User: How does this starting minibinder sit on its target, an XRE-family helix-turn-helix transcriptional regulator from Bacillota?

Target: MRKPKHWGEKMIRELVLYIKSERMAQSLTMGELALKSGVSQKHISNIENKKVMPTIETLQKLARALGFDIALQVKVRKYSKKKDG

Starting binder: ERRRRKLKIDLSEKQLESLAEFFVDDGFEEYIEELESGEYDGVYVDENGNELTIREVARSDFAEEIAKKFNIKLIQ

Advisor: All structures here are computed, and every effect on binding reflects a prediction model's assessment of the interface rather than a measurement. The binder's first strand pairs with the target backbone from G67 to Q73, and its third strand pairs around target L72 and V74. Its first helix lies against target W7, G8 and M11, while its second strand and third helix hold the target's tail near Y79. This design is our initial reference, the best so far, against which a mutant is judged.

User: What does L to M at position 19 do? That first-helix leucine touches target M11.

Advisor: It is predicted to be harmless but no help, so the reference stays. Methionine touches target W7 instead, probably trading one hydrophobic contact for another.

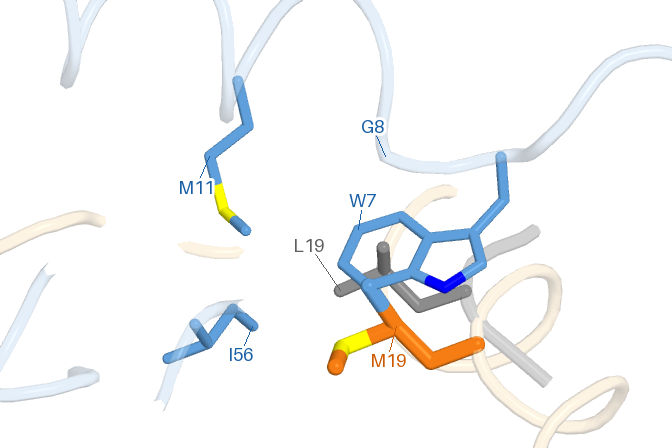
L to M at position 19 beside target W7, G8, M11 and I56, with the old side chain gray, the new one orange and target residues blue. Dashes in these pictures mark polar contacts in a single prediction; some don't hold up in repeat predictions, and the text doesn't count them.

User: Take R to N at position 4, R to M at position 5 and L to Y at position 16 together.

Advisor: Binder R4 rests on target G67 and F68, R5 forms a salt bridge with target E22, and L16 touches target V74. The mutant scores below the reference and cannot be placed reliably. Losing the salt bridge or crowding V74 could each contribute.

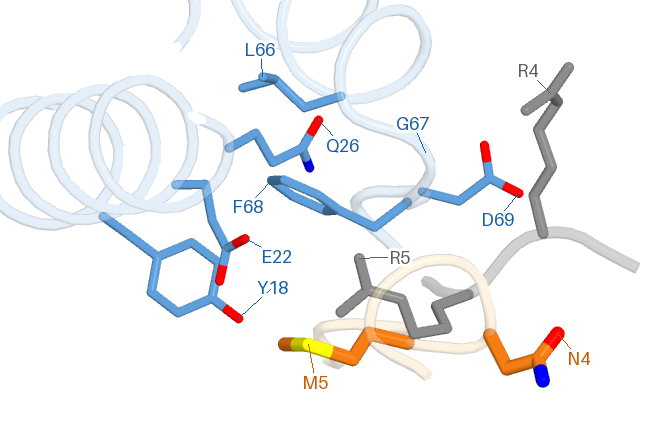
R to N at position 4 and R to M at position 5, near target E22, G67 and F68.

User: And L to A at position 11, F to Q at position 22 and N to L at position 71?

Advisor: Binder L11 nestles against target W7, L72 and V74, F22 covers target G8, and N71's backbone hydrogen-bonds to target R64. Predicted affinity is far lower, and the pose is uncertain. Lost hydrophobic packing is plausible, though no single substitution can be blamed.

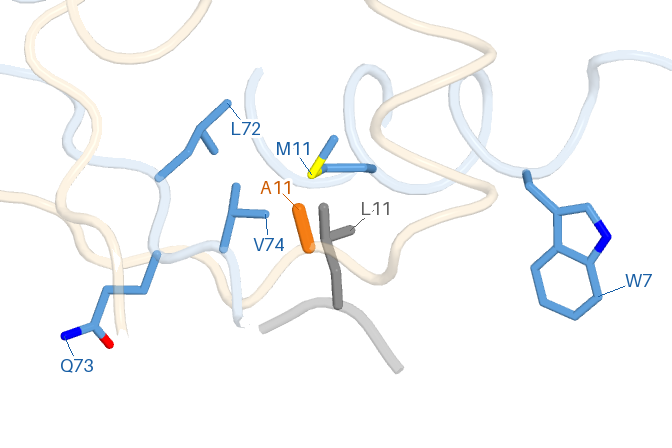
L to A at position 11, among target W7, L72 and V74.

User: What about L to W at position 11 alone, in that same hydrophobic patch?

Advisor: It is inferior by the score, with no dependable pose. Tryptophan is probably too bulky for a space that fits leucine.

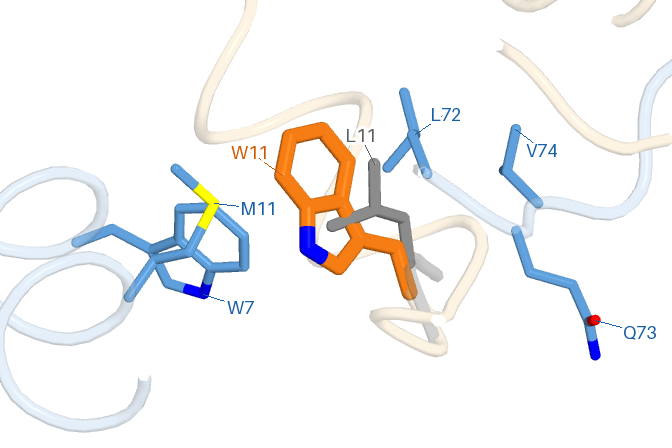
L to W at position 11, among target W7, L72 and V74.

User: Binder E21, in the first helix, touches target K5. What happens with E to K at position 21?

Advisor: This scores above the reference and replaces it. The lysine has no lasting target contact, but binder L11 gains a backbone hydrogen bond to target K75, and binder E13 reaches target V76. Binder D46 loses its salt bridge to target R77. The benefit seems indirect, since local charge pairing would favor glutamate.

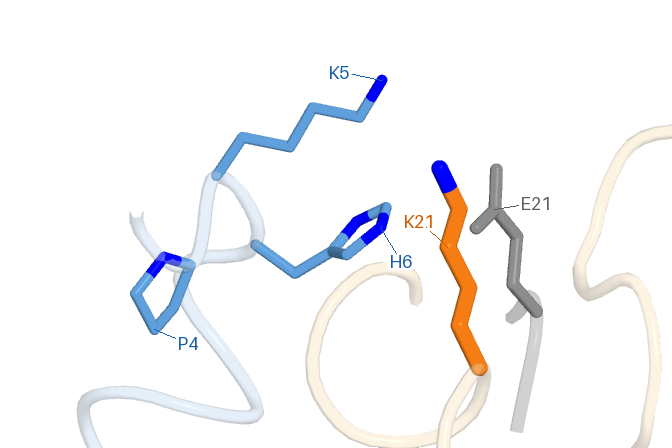
E to K at position 21, near target P4, K5 and H6.

User: How about E to D at position 13?

Advisor: Binder E13 lies on target V76 and holds target R77 by a salt bridge and a hydrogen bond to its backbone. The substitution is predicted to be harmful. Aspartate only grazes target K75, so it apparently has the charge without the reach.

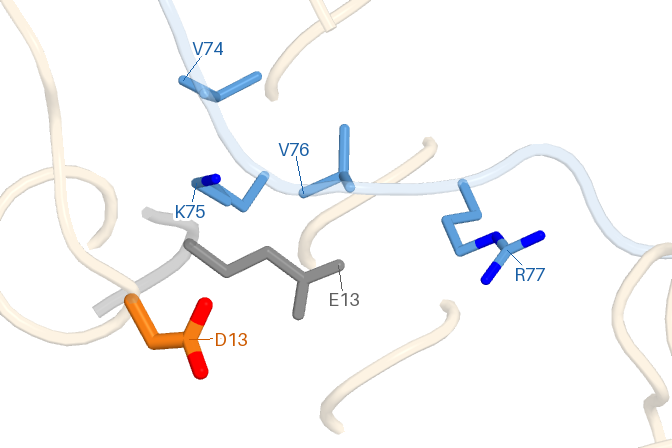
E to D at position 13, beside target K75, V76 and R77.

User: Binder Q15 leans on target W7. How does Q to E at position 15 fare?

Advisor: Predicted affinity is lower. Glutamate keeps no stable target contact, and binder D10 loses its hydrogen bond to target Q73. A charged group may sit less comfortably against the tryptophan ring than a neutral amide.

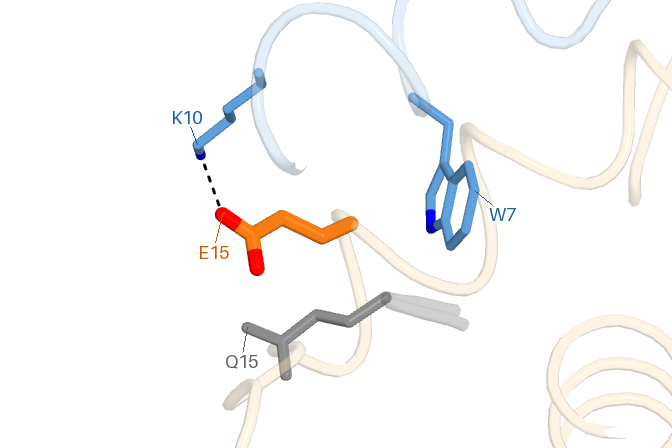
Q to E at position 15, near target W7 and K10.

User: What of V to G at position 24 with E to K at position 64?

Advisor: Binder V24, in a loop, has no regular target contact, and E64, in the third helix, just brushes target V76. The pair is superior by the score and becomes the reference. Binder K64 now packs against that valine, and binder L19 reaches target I56. Lysine's long hydrocarbon stem may help, or glycine may let the loop relax; the effects aren't separated.

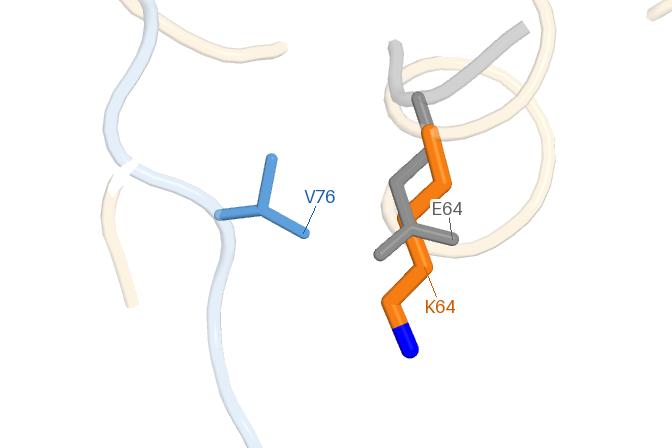
E to K at position 64, beside target V76.

User: Suppose we combine R to M at position 5 and L to M at position 19.

Advisor: Binder R5 bridges to target E22, while L19 now touches target G8, M11, I12 and I56. The mutant scores far below the reference and has no trustworthy pose. Methionine 19 was tolerated earlier, which casts suspicion on losing the salt bridge, although the background has since changed.

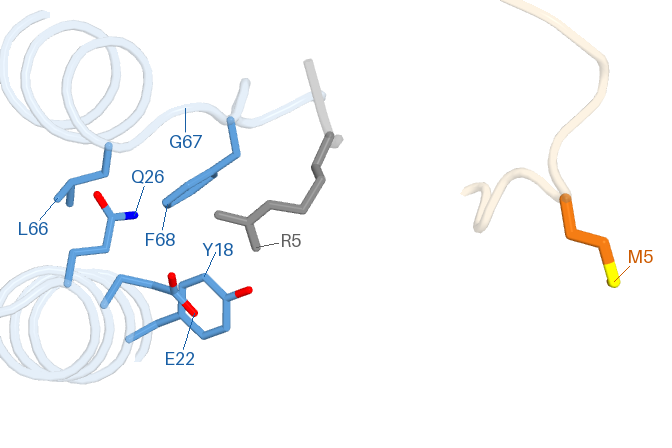
R to M at position 5 near target E22 and F68, with the mutant laid onto the earlier design's pose.

User: And L to V at position 7, L to F at position 16 and Y to V at position 40?

Advisor: Binder L7 sits on target Y18 and F68, L16 meets target V74, and Y40 has no persistent contact in this reference. Together they are predicted to be very harmful, leaving the placement unresolved. Valine may fall short of the aromatic rings, or phenylalanine may crowd V74.

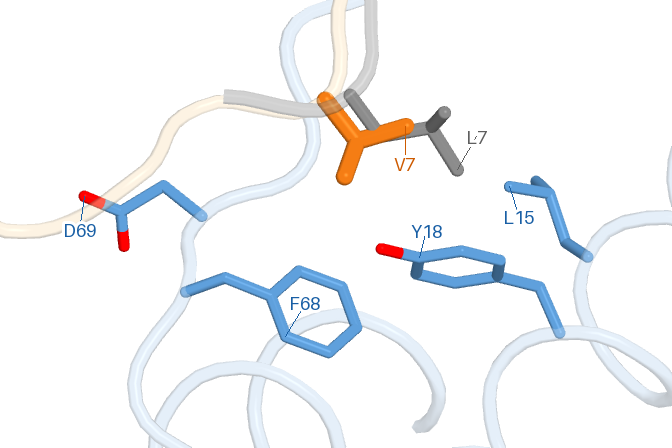
L to V at position 7, near target L15, Y18 and F68.

User: What does L to I at position 16 do to that contact with target V74?

Advisor: Predicted affinity is higher, making this the reference. Isoleucine keeps the contact, and binder S60 regains a hydrogen bond to the backbone of target R77. A compact aliphatic side chain seems to fit here, though the contacts don't show why isoleucine is preferable to leucine.

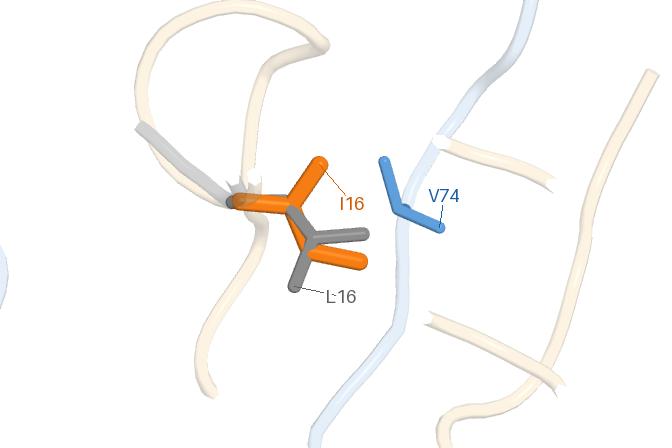
L to I at position 16, beside target V74.

User: Consider Y to K at position 31, I to V at position 32 and L to I at position 74.

Advisor: Binder Y31 and I32, in the second helix, make no sustained target contact, while L74, in the third strand, touches target V76. The mutant scores above the reference, and all three are carried forward. Binder I74 still meets V76, and binder R4 gains a hydrogen bond to the backbone of target R64. Isoleucine's preference for strands may help, but its share is unknown.

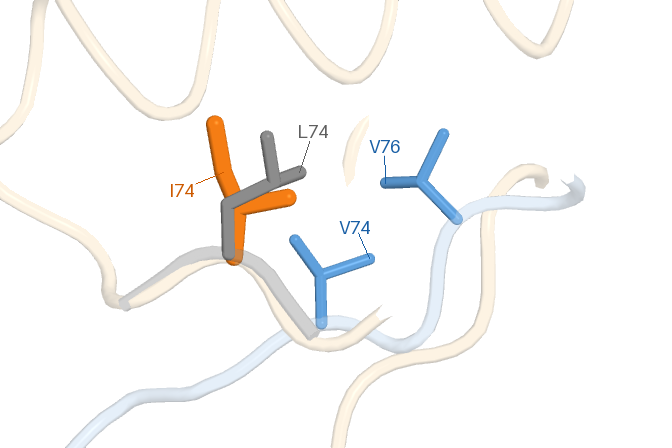
L to I at position 74, beside target V74 and V76.

User: Binder Q15 still rests on target W7. What about Q to N at position 15?

Advisor: That is inferior by the score. Asparagine keeps the contact, but binder L11 loses both W7 and its backbone bond to target K75. The shorter amide may pull the neighboring packing out of place.

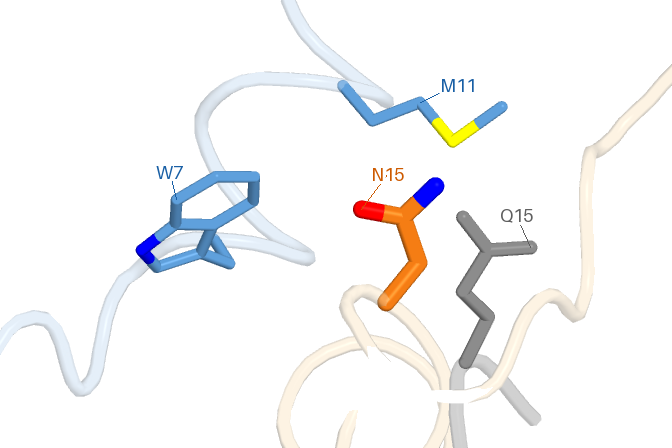
Q to N at position 15, near target W7 and M11.

User: In the first strand, binder D10 hydrogen-bonds to target Q73. Does D to Q at position 10 matter?

Advisor: Predicted affinity is about the same, so the reference stands. Glutamine preserves the hydrogen bond and also packs against Q73, suggesting that a polar partner suffices without the charge.

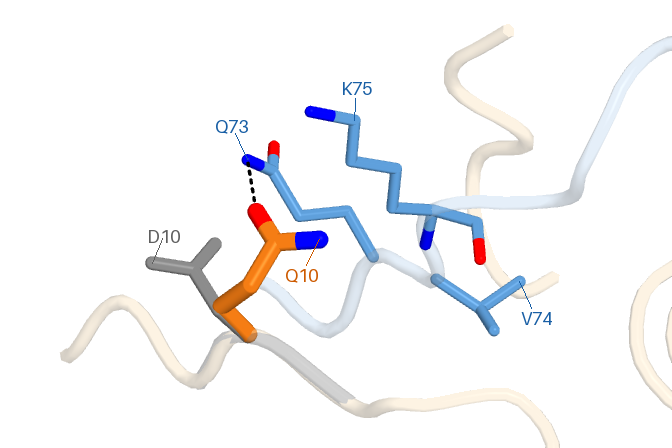
D to Q at position 10, beside target Q73, V74 and K75.

User: How do E to N at position 13 and D to M at position 61 fare?

Advisor: Binder E13 engages target V76 and R77, and D61 hydrogen-bonds to target Y79. The mutant scores below the reference. Binder N13 bonds to the backbone of target K75 instead, and M61 touches Y79 without a hydrogen bond. Either loss could matter, and the first echoes aspartate's short reach.

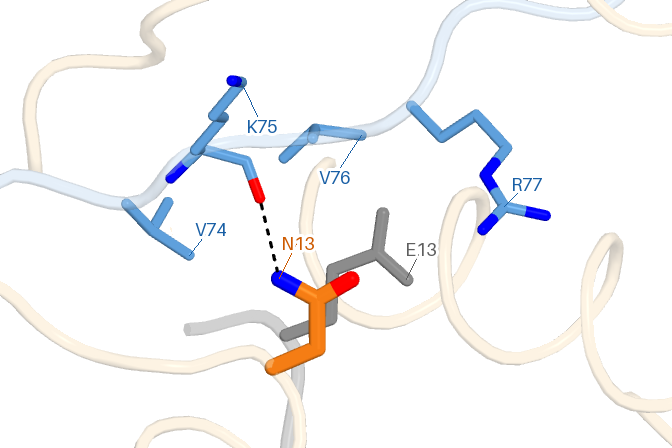
E to N at position 13, beside target K75, V76 and R77.

User: Binder F22 now covers target G8, E9, I12 and M53. What about F to L at position 22?

Advisor: It scores level with the reference and isn't kept. Leucine touches the same residues, so hydrophobic coverage seems to matter more than an aromatic ring.

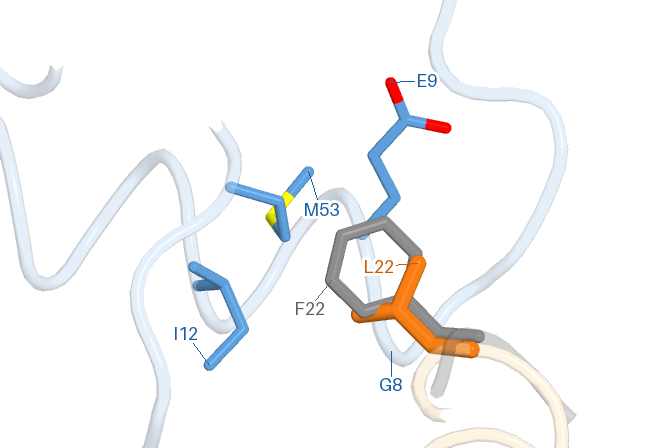
F to L at position 22, among target G8, E9, I12 and M53.

User: And L to E at position 11 with K to V at position 73?

Advisor: Binder L11 packs against target W7 and V74, while K73 pairs with the target strand and touches target Q73. Predicted affinity is far lower. Both positions retain their backbone bonds and binder V73 keeps lysine's contacts, but E11 trades W7 and V74 for target M11. A charge in this hydrophobic patch is the likelier cause, though it isn't isolated.

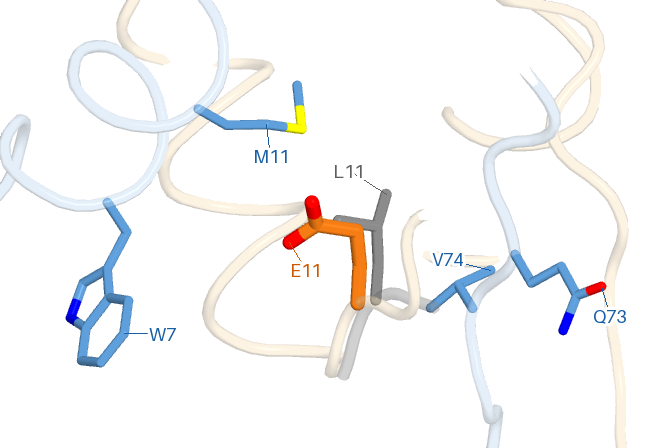
L to E at position 11, among target W7, M11 and V74.

User: What happens with R to E at position 4 and D to Q at position 46?

Advisor: Binder R4 now forms a salt bridge with target D69 besides bonding to the backbone of target R64, and D46 touches target R77. The pair scores far below the reference, with no convincing pose. Glutamate could repel D69, while glutamine gives up a negative charge beside R77.

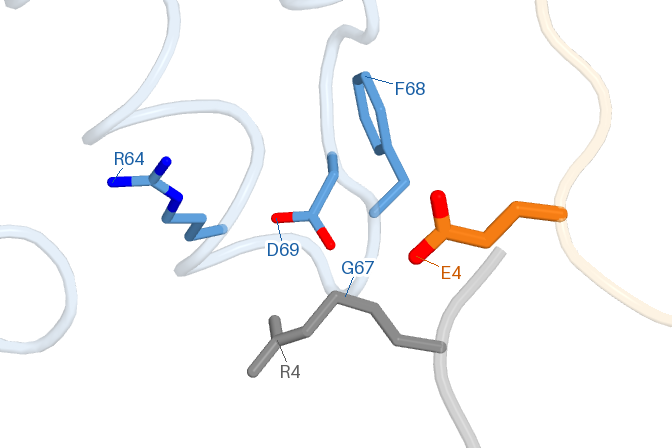
R to E at position 4 near target R64 and D69, with the mutant laid onto the earlier design's pose.

User: Binder A67, in the third helix, only skims target V74. What does A to R at position 67 do?

Advisor: It is predicted to be harmful. Arginine finds no stable target partner, and binder L11 loses its contacts with target V74 and K75. The large side chain may disturb the packing nearby.

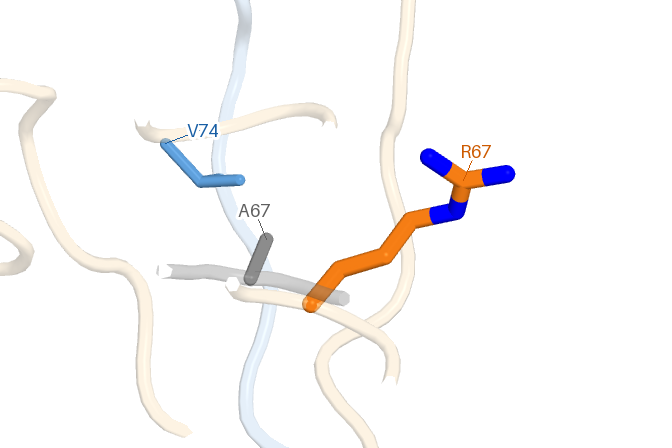
A to R at position 67, near target V74.

User: Which design is best overall?

Advisor: The one carrying K21, G24, K31, V32, K64, I16 and I74. It scores far above the start, with a confidently predicted interface, though whether it really binds is unknown.

Final binder: ERRRRKLKIDLSEKQIESLAKFFGDDGFEEKVEELESGEYDGVYVDENGNELTIREVARSDFAKEIAKKFNIKIIQ

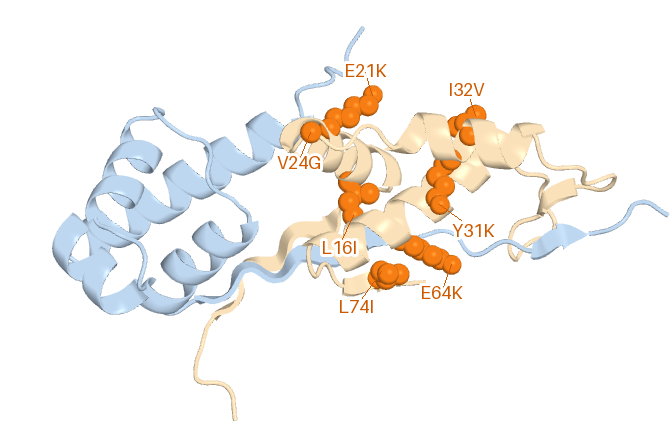
The final complex, with the target pale blue, the binder pale orange and side chains that differ from the start as orange spheres.

User: So what does this target want from a binder?

Advisor: The predictions favor backbone pairing along target D69 to V76, supported by well-fitted hydrophobic side chains. On the binder, that means leucine at 11 against target W7 and V74, isoleucine at 16, leucine or methionine at 19, and phenylalanine or leucine at 22. They also favor glutamate at 13 to reach target R77, glutamine at 15 against target W7, a hydrogen-bonding residue at 10, and lysine at 21.

Evidence from combined substitutions is less certain, but supports arginines at binder positions 4 and 5 for target D69 and E22, leucine at 7, aspartate at 61 for target Y79, and lysine at 64 and isoleucine at 74 against target V76. The predictions argue against bulk at 11 or 67, shorter side chains at 13 or 15, negative charge at 15, and probably charge at 11 or aromatic rings at 16.